The target is a DUF6504 domain-containing protein from Anaerolineae. Its binding site lies almost entirely on β-strands, where hydrophobic side chains sit beside a group of arginines.

Target sequence: MTRLWKNQVIYVLSLDAQPASFRWRGRSHRITHISERRRIDKYWWRDRIWRDYYTVLTHTNMLVEIYHDLLTDHWYLQRVYD

The starting binder is an antibody Fv: VH: EVKLVESGGGLVQPGGSLKLSCATSGFTFSKYNMYWVRQNSEKRLEWVAFIRSDGSKKFYADIVKGRFTISRDNAKNTLYLQMSRLKSEDTAMYYCTRPYRGTGDDDGGWNFLEDWGQGTLVTVSA VL: DIQMTQTTSSLSASLGDRVTISCRASQDIDDDLNWYQQKPDGTVKLLIFYNDYLQSGVPSRFSGSGSGTDYSLTISNLEQEDIATYFCQQSYSYRVTFGGGTKLEIL

Here is the predicted structure of the unmutated complex.
């Protein structure tokens, strides 16, 4: 079952320009595997969306999609797959 | 190259005041939260004050609250610490420190201290 | 506030030795434990962050380990330049706190 978590702010620790851990709801989650990365750059002529999406596996085997908003430099939790 | 250079330390009598400055370069200062950390004569390290990247939130160690004021000028890339009603216990080396720039809300970021200045000595003595 | 304890204030070892410095937190800090090196001239640099990530430019002979409340810094193959005081620090809270330090001397 997939849950959408739009606008849930997370705090990402990056290593070599890749997410290594994130903090969400007061808990830290180590990223053990990045299964997918994609960059979206759309609507440059109006409300630009410029994001890096990562599908990641945590040390507790939680599969999540997070994204880096390249306009604001903030990170968000988009989806939890379970 | 990140540089943090503290100044304004010196010898002052109890009850006196000093203003410390930290000139910064080599990074986008306005994107980073900042800390002041001090090391006393017993070599113990303790945080003194924290300021959010935009200056909108400031936090203080209990022992300095009401006496010290942290501030920043993002146009001049400079961090400040105004110290008033100084006590002998405030004698320490004062370090300007830059925490990790995690992406997200300043309040919940990662607070390990990536860069340290060389420090400026404050001595409070009768 | 979270108390950080380094029970060993001073440690002596020989060149080439392996040393372990311990740090204990007063509560579970979820691996949010960092290590700093302060050289005799007073300069401080970050060595290890988030328990076991090595800061850029730090030699691989330094490593961090632990979990929950108990953490360690290990220095393998000790070199002369490793003469320093080592501090642990929790950053689980923005109200960061430090251990009392462990001074390392080379015989």
């Amino acid at each position: 079952m997939t849950r959408l978590w739009k606008n849930q702010v997370i705090y990402v620790l990056s290593l070599d320009a890749q997410p290594a851990s994130f903090r969400w709801r007061g808990r830290s989650h180590r990223i053990t595997h990045i299964s997918e990365r994609r960059r979206i750059d759309k609507y440059w002529w109006r409300d630009r969306i410029w994001r890096d999406y990562y599908t990641v596996l945590t040390h507790t085997n939680m599969l999540v999609e997070i994204y880096h908003d390249l306009l604001t430099d903030h990170w968000y939790l988009q989806r939890v797959y379970d | 190259e990140v540089k943090l250079v503290e100044s304004g330390g010196g010898l002052v009598q109890p009850g006196g005041s000093l203003k410390l400055s930290c000139a910064t370069s080599g990074f986008t200062f306005s994107k980073y939260n900042m800390y002041w950390v001090r090391q006393n004569s017993e070599k113990r390290l303790e945080w003194v004050a924290f300021i959010r990247s935009d200056g909108s939130k400031k936090f203080y160690a209990d022992i300095v609250k009401g006496r010290f004021t942290i501030s920043r000028d993002n146009a001049k890339n400079t961090l400040y610490l105004q110290m008033s009603r100084l006590k002998s216990e405030d004698t320490a080396m004062y370090y300007c420190t830059r925490p990790y720039r995690g992406t997200g809300d300043d309040d919940g970021g990662w607070n390990f201290l990536e860069d340290w200045g060389q420090g400026t000595l404050v001595t409070v003595s009768a | 506030d979270i108390q950080m304890t380094q029970t060993t204030s001073s440690l002596s070892a020989s060149l080439g030795d392996r040393v372990t410095i311990s740090c204990r937190a007063s509560q579970d800090i979820d691996d949010d434990l960092n290590w700093y090196q302060q050289k005799p001239d007073g300069t401080v640099k970050l060595l290890i962050f988030y328990n076991d990530y090595l800061q850029s430019g730090v030699p691989s002979r330094f490593s961090g380990s632990g979990s929950g409340t108990d953490y360690s810094l290990t220095i393998s193959n000790l070199e002369q330049e490793d003469i320093a005081t080592y501090f642990c620090q929790q950053s689980y809270s923005y109200r960061v706190t430090f251990g009392g330090g462990t001074k390392l001397e080379i015989l």

The structures and binding effects described here are computed, and experiments might show something different. Numbering runs sequentially along each chain rather than by an antibody scheme, and binder residues are marked heavy or light.

At the start, heavy Y100, W110 and F112 in CDR-H3 gather around target L13, joined by light F49 in the framework and light Y50 and Y53 in CDR-L2. Aspartates meet the arginines: light D30 pairs with target R27, light D32 with target R23, and light D31 and D52 with target R30. Each trial is made on the current lead and compared with it, beginning with this design.

Trial 1 combines heavy Y100G and light Y50I, and from what the model says, the pair likely diminishes binding greatly. In the current lead, heavy Y100 rests on target L13 and hydrogen-bonds to the backbone of target S14. Light Y50 lies against target L13, S21, S28 and R30. The variant cannot be placed reliably, so its contacts are unknown. Glycine removes one ring and branched isoleucine is a poor copy of the other, so either substitution could uncover the leucine.

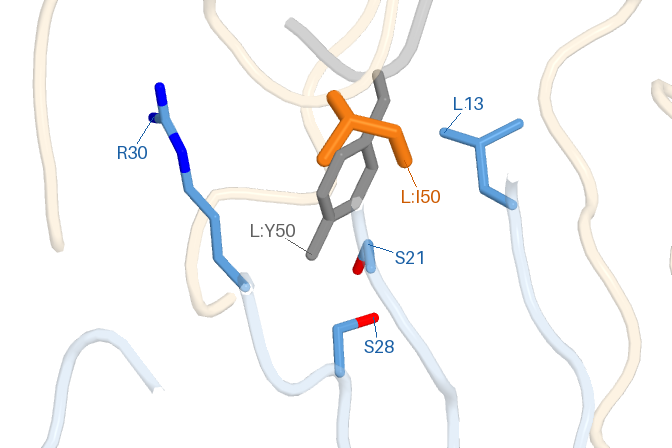
Light Y50I is shown with the old side chain in gray, the new one in orange, and target L13, S21, S28 and R30 in blue. These views use one predicted model apiece and draw its polar contacts as dashes; the discussion ignores those that don't recur across predictions.

Trial 2 makes heavy Y100V and light Y53W, and the predicted call is worse. Light Y53 ordinarily covers target L13 and L15, but the variant has no dependable bound structure for comparison. Valine cannot supply tyrosine's reach or hydroxyl, while tryptophan may be too bulky beside the leucines. The two effects cannot be separated, and the starting design stays.

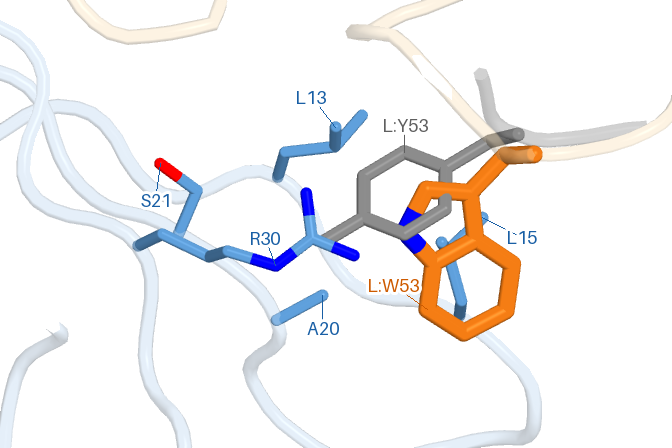
Light Y53W is shown with target L13, L15, A20, S21 and R30.

If you make heavy W110G and light Y50W, as trial 3 does, predicted binding goes down sharply. Heavy W110 spreads across target Y11, V12, L13, S21, F22 and R23, and hydrogen-bonds to the backbone of target Y11. The model finds no convincing placement for the variant. Removing so broad a side chain is a plausible cause, although the larger ring at light position 50 may also interfere.

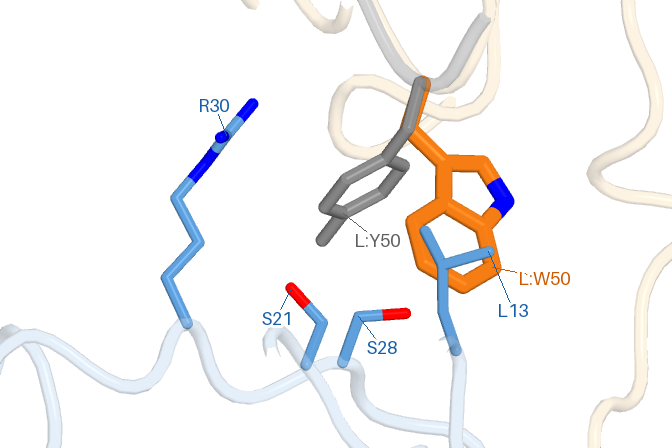
Light Y50W is overlaid on the earlier design's pose, beside target L13, S21, S28 and R30.

Trial 4 pairs heavy Y100W with light Y92F, which the model says likely enhances binding. Heavy W100 stays against target L13 but gives up the hydrogen bond to target S14. In CDR-L3, light Y92 only grazes target R23 and G26, whereas light F92 settles against target R27.

Nearby, light D28 gains a salt bridge to target R27, and light D30 and D32 make new contacts with target S28. These may outweigh the losses: heavy W110's hydrogen bond to target Y11, light F49's contact with target L13 and light Y50's with target S28. Neither substitution can take the credit alone, and both enter the current lead.

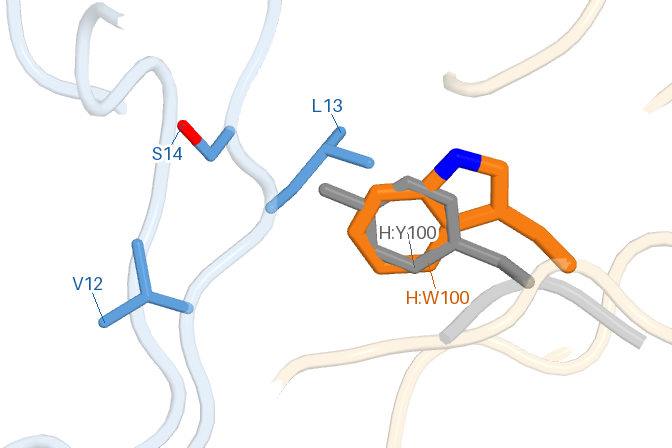
Heavy Y100W is shown with target V12, L13 and S14.

For trial 5, light Y50N with light D52W, the computed verdict is far worse. Both original residues engage target R30, light Y50 through packing and a backbone hydrogen bond, and light D52 through a salt bridge. Where the variant sits is uncertain, but asparagine offers much less surface than tyrosine and tryptophan has no negative charge. The pair probably undermines both ways of holding the arginine, and it is dropped.

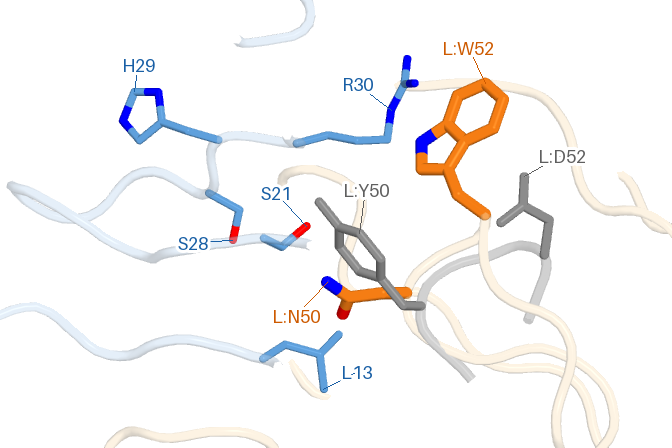
Light Y50N and D52W are shown with target L13, S21, S28, H29 and R30.

Make heavy W110Y alone, as in trial 6, and modelled binding falls steeply. In the current lead, this tryptophan touches target V12, L13, S21, F22, R23 and S28. With tyrosine, no trustworthy complex emerges. Because the substitution is isolated, it tells us that being aromatic is not enough here. The larger, fused ring system of tryptophan seems necessary to span these strands.

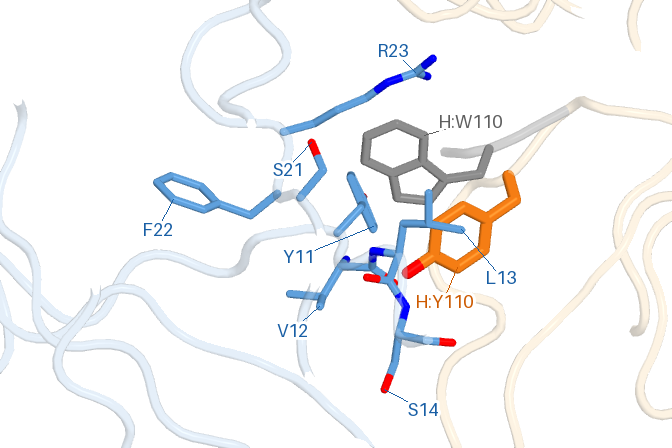
Heavy W110Y is overlaid on the earlier pose, among target Y11 to S14 and S21 to R23.

Trial 7 introduces heavy G108N and light Y53N, and according to the model they likely weaken binding greatly. Heavy G108 hydrogen-bonds through its backbone to target R23, and light Y53 leans on target L15. The new contacts cannot be read with confidence. Glycine may permit a loop shape that asparagine disfavors, or a small polar side chain may cover the leucine poorly. Neither substitution is kept.

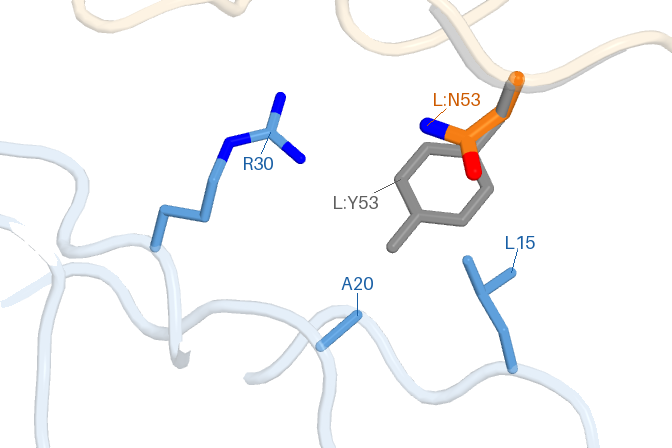
Light Y53N is overlaid on the earlier pose, near target L15, A20 and R30.

Trial 8 makes heavy W100M and light D30S, and the prediction is worse. Methionine still touches target L13, so the clearer change is in CDR-L1. Light D30 lies against target R27 and S28, forming a salt bridge with the first and a hydrogen bond to the backbone of the second. Serine only brushes target S28. Heavy G109 also loses its backbone hydrogen bond to target R23. The missing charge pair is a reasonable explanation, though methionine may contribute.

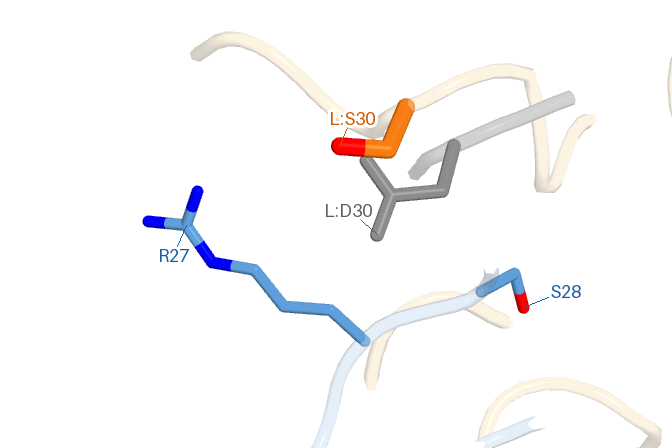
Light D30S is shown with target R27 and S28.

If you make heavy F112K, as in trial 9, binding is predicted to drop a long way. Heavy F112 is part of the hydrophobic cover over target L13, and the lysine variant has no well-defined position on the target. A charged amine is costly to bury beside a leucine, and added positive charge may also be unwelcome at an arginine-rich site. The trial 4 design remains the current lead.

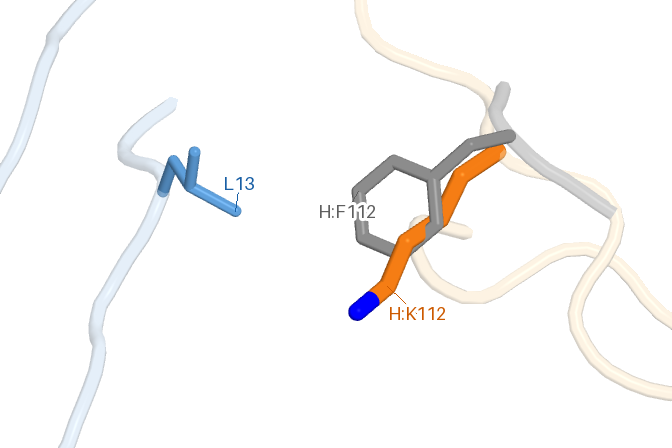
Heavy F112K is overlaid on the earlier pose, next to target L13.

Trial 10 makes heavy G109H, which from what the model says likely enhances binding. Glycine offers only a backbone hydrogen bond to target R23, whereas histidine lies against both target Y11 and R23. Heavy W110 regains its hydrogen bond to the backbone of target Y11, and heavy D105 replaces heavy D106 against that tyrosine. Light S91 loses a backbone hydrogen bond to target R23.

This time the gain belongs to a single substitution. The ring probably fills unused space and may help seat the neighboring tryptophan. Heavy H109 joins the current lead.

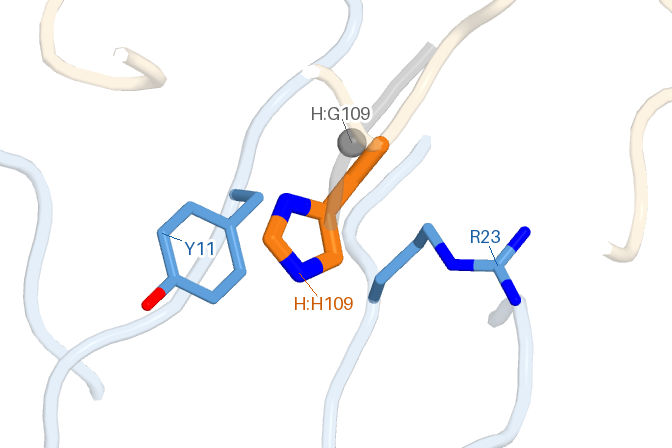
Heavy G109H is shown with target Y11 and R23.

Trial 11 tries heavy W110Y in this new background, and the predicted call is far worse. The tryptophan here has both its broad packing and its hydrogen bond to target Y11, while the tyrosine variant again cannot be positioned with any certainty. Since the same substitution also fares badly in trial 6, where that hydrogen bond is absent, size and shape are the likelier common explanation.

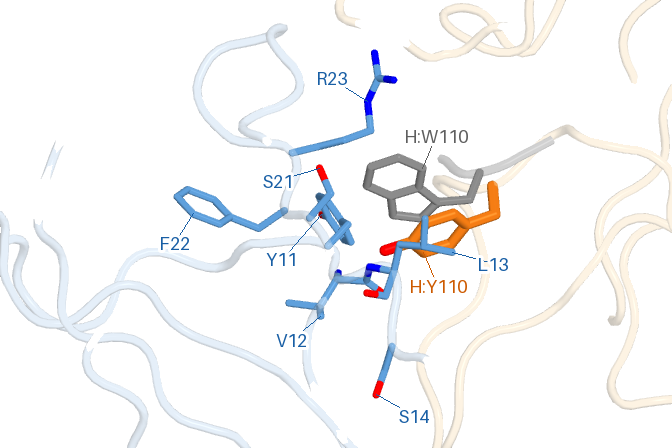
Heavy W110Y is superimposed on the earlier pose, with target Y11 to S14 and S21 to R23.

With heavy W100V and heavy H109Y in trial 12, computed binding goes down sharply. Heavy Y109 keeps histidine's contacts with target Y11 and R23, but heavy V100 loses target L13 and finds no lasting partner. Heavy W110's hydrogen bond to target Y11 disappears, as does heavy T103's contact with target D73. Valine may simply be too short, which would agree with trial 2, but neither trial tests it alone. The pair is not carried forward.

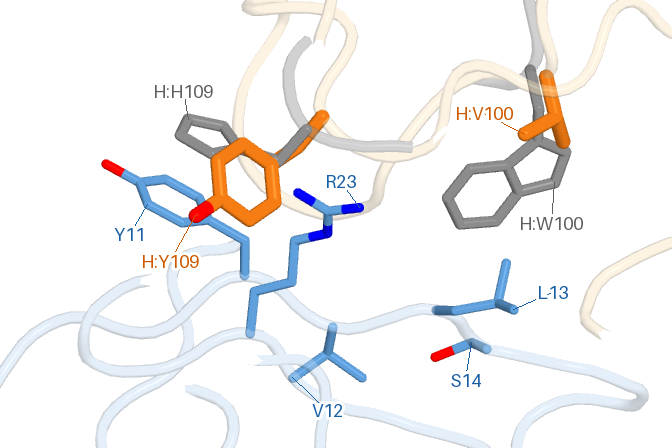
Heavy H109Y and W100V are shown with target Y11, V12, L13, S14 and R23.

Trial 13 combines heavy W100Y and light D32H, and the model suggests that binding likely improves. The restored heavy Y100 touches target L13 and recovers its hydrogen bond to the backbone of target S14. Light H32 exchanges aspartate's salt bridge with target R23 for packing against it, and keeps a hydrogen bond to target S28. Arginine's flat guanidinium group can lie against a ring, so its partner need not be an acid.

Elsewhere, heavy H109 switches from packing against target R23 to hydrogen-bonding with it through the backbone. Light D30 adds a hydrogen bond to target S28, and light F49 returns to target L13. Both substitutions enter the current lead, with their separate shares unknown.

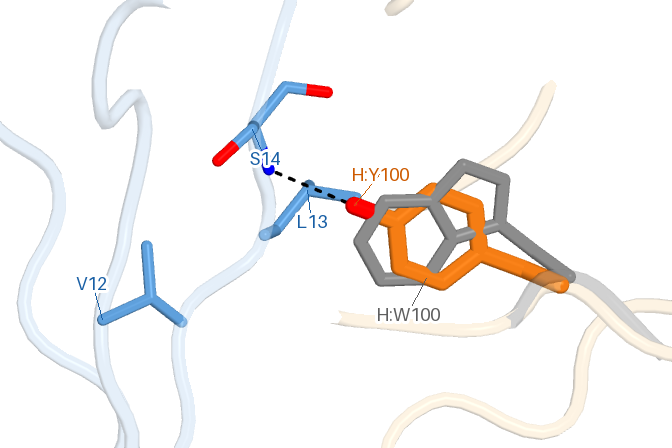
Heavy W100Y is shown with target V12, L13 and S14.

For trial 14, heavy D105V with heavy F112W, the modelled result is worse. Heavy D105 rests against target Y11, while valine makes no consistent contact. Heavy W112 still reaches target L13, but light F49 no longer does. The cost could come from leaving the tyrosine, from a larger ring crowding the group around the leucine, or from both.

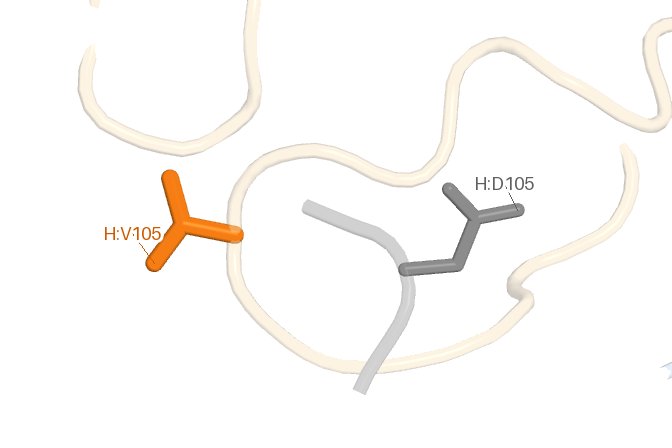
Heavy D105V is shown with the old binder overlaid on the new pose and no target residue close enough to draw.

If you make heavy D105N and light Y53G, as trial 15 does, expected binding goes down. Heavy N105 touches target H74 instead of target Y11, and glycine gives up light Y53's contact with target L15. Heavy T103 loses a hydrogen bond to target W75, and light F49 leaves target L13. Reduced cover of the leucines is a plausible cause, though the change at heavy position 105 may matter too. Neither substitution is kept.

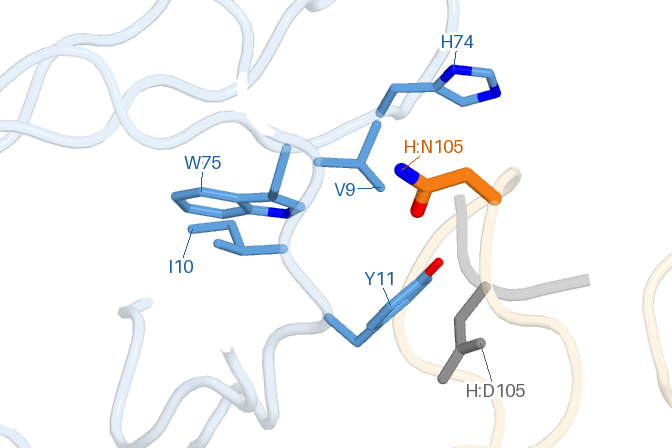
Heavy D105N is shown with target V9, I10, Y11, H74 and W75.

The best design overall comes from trial 13. It carries heavy G109H, light D32H and light Y92F, with heavy position 100 back at its original tyrosine. It is predicted to bind far better than the start, and its interface is modelled with confidence.

Final sequence: VH: EVKLVESGGGLVQPGGSLKLSCATSGFTFSKYNMYWVRQNSEKRLEWVAFIRSDGSKKFYADIVKGRFTISRDNAKNTLYLQMSRLKSEDTAMYYCTRPYRGTGDDDGHWNFLEDWGQGTLVTVSA VL: DIQMTQTTSSLSASLGDRVTISCRASQDIDDHLNWYQQKPDGTVKLLIFYNDYLQSGVPSRFSGSGSGTDYSLTISNLEQEDIATYFCQQSFSYRVTFGGGTKLEIL

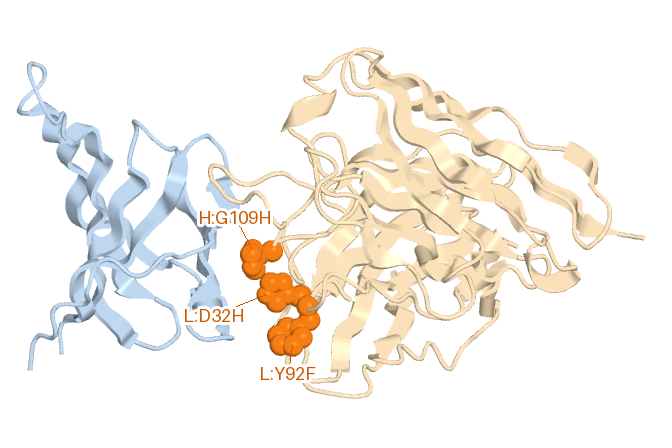
The final complex is shown with the target in pale blue, the binder in pale orange and the side chains that differ from the start as orange spheres.

Against this target, the predictions favor aromatic cover over target L13 and its neighbors. The firmest evidence is for tryptophan rather than tyrosine at heavy 110, phenylalanine rather than lysine at heavy 112, and histidine rather than glycine at heavy 109, beside target Y11. Paired substitutions also support a large ring at heavy 100, either tyrosine or tryptophan, and tyrosines at light 50 and 53.

Along the arginines, the favored design keeps aspartates at light 28 and 30 for target R27, and at light 31 and 52 for target R30. Histidine at light 32 and phenylalanine at light 92 suit the area around target R23, although each is tested only alongside another substitution. The predictions argue against replacing the rings around the leucines with small, polar or charged side chains. More tentatively, they also disfavor enlarging light 50, light 53 or heavy 112 to tryptophan, and giving up the aspartates at light 30, light 52 and heavy 105.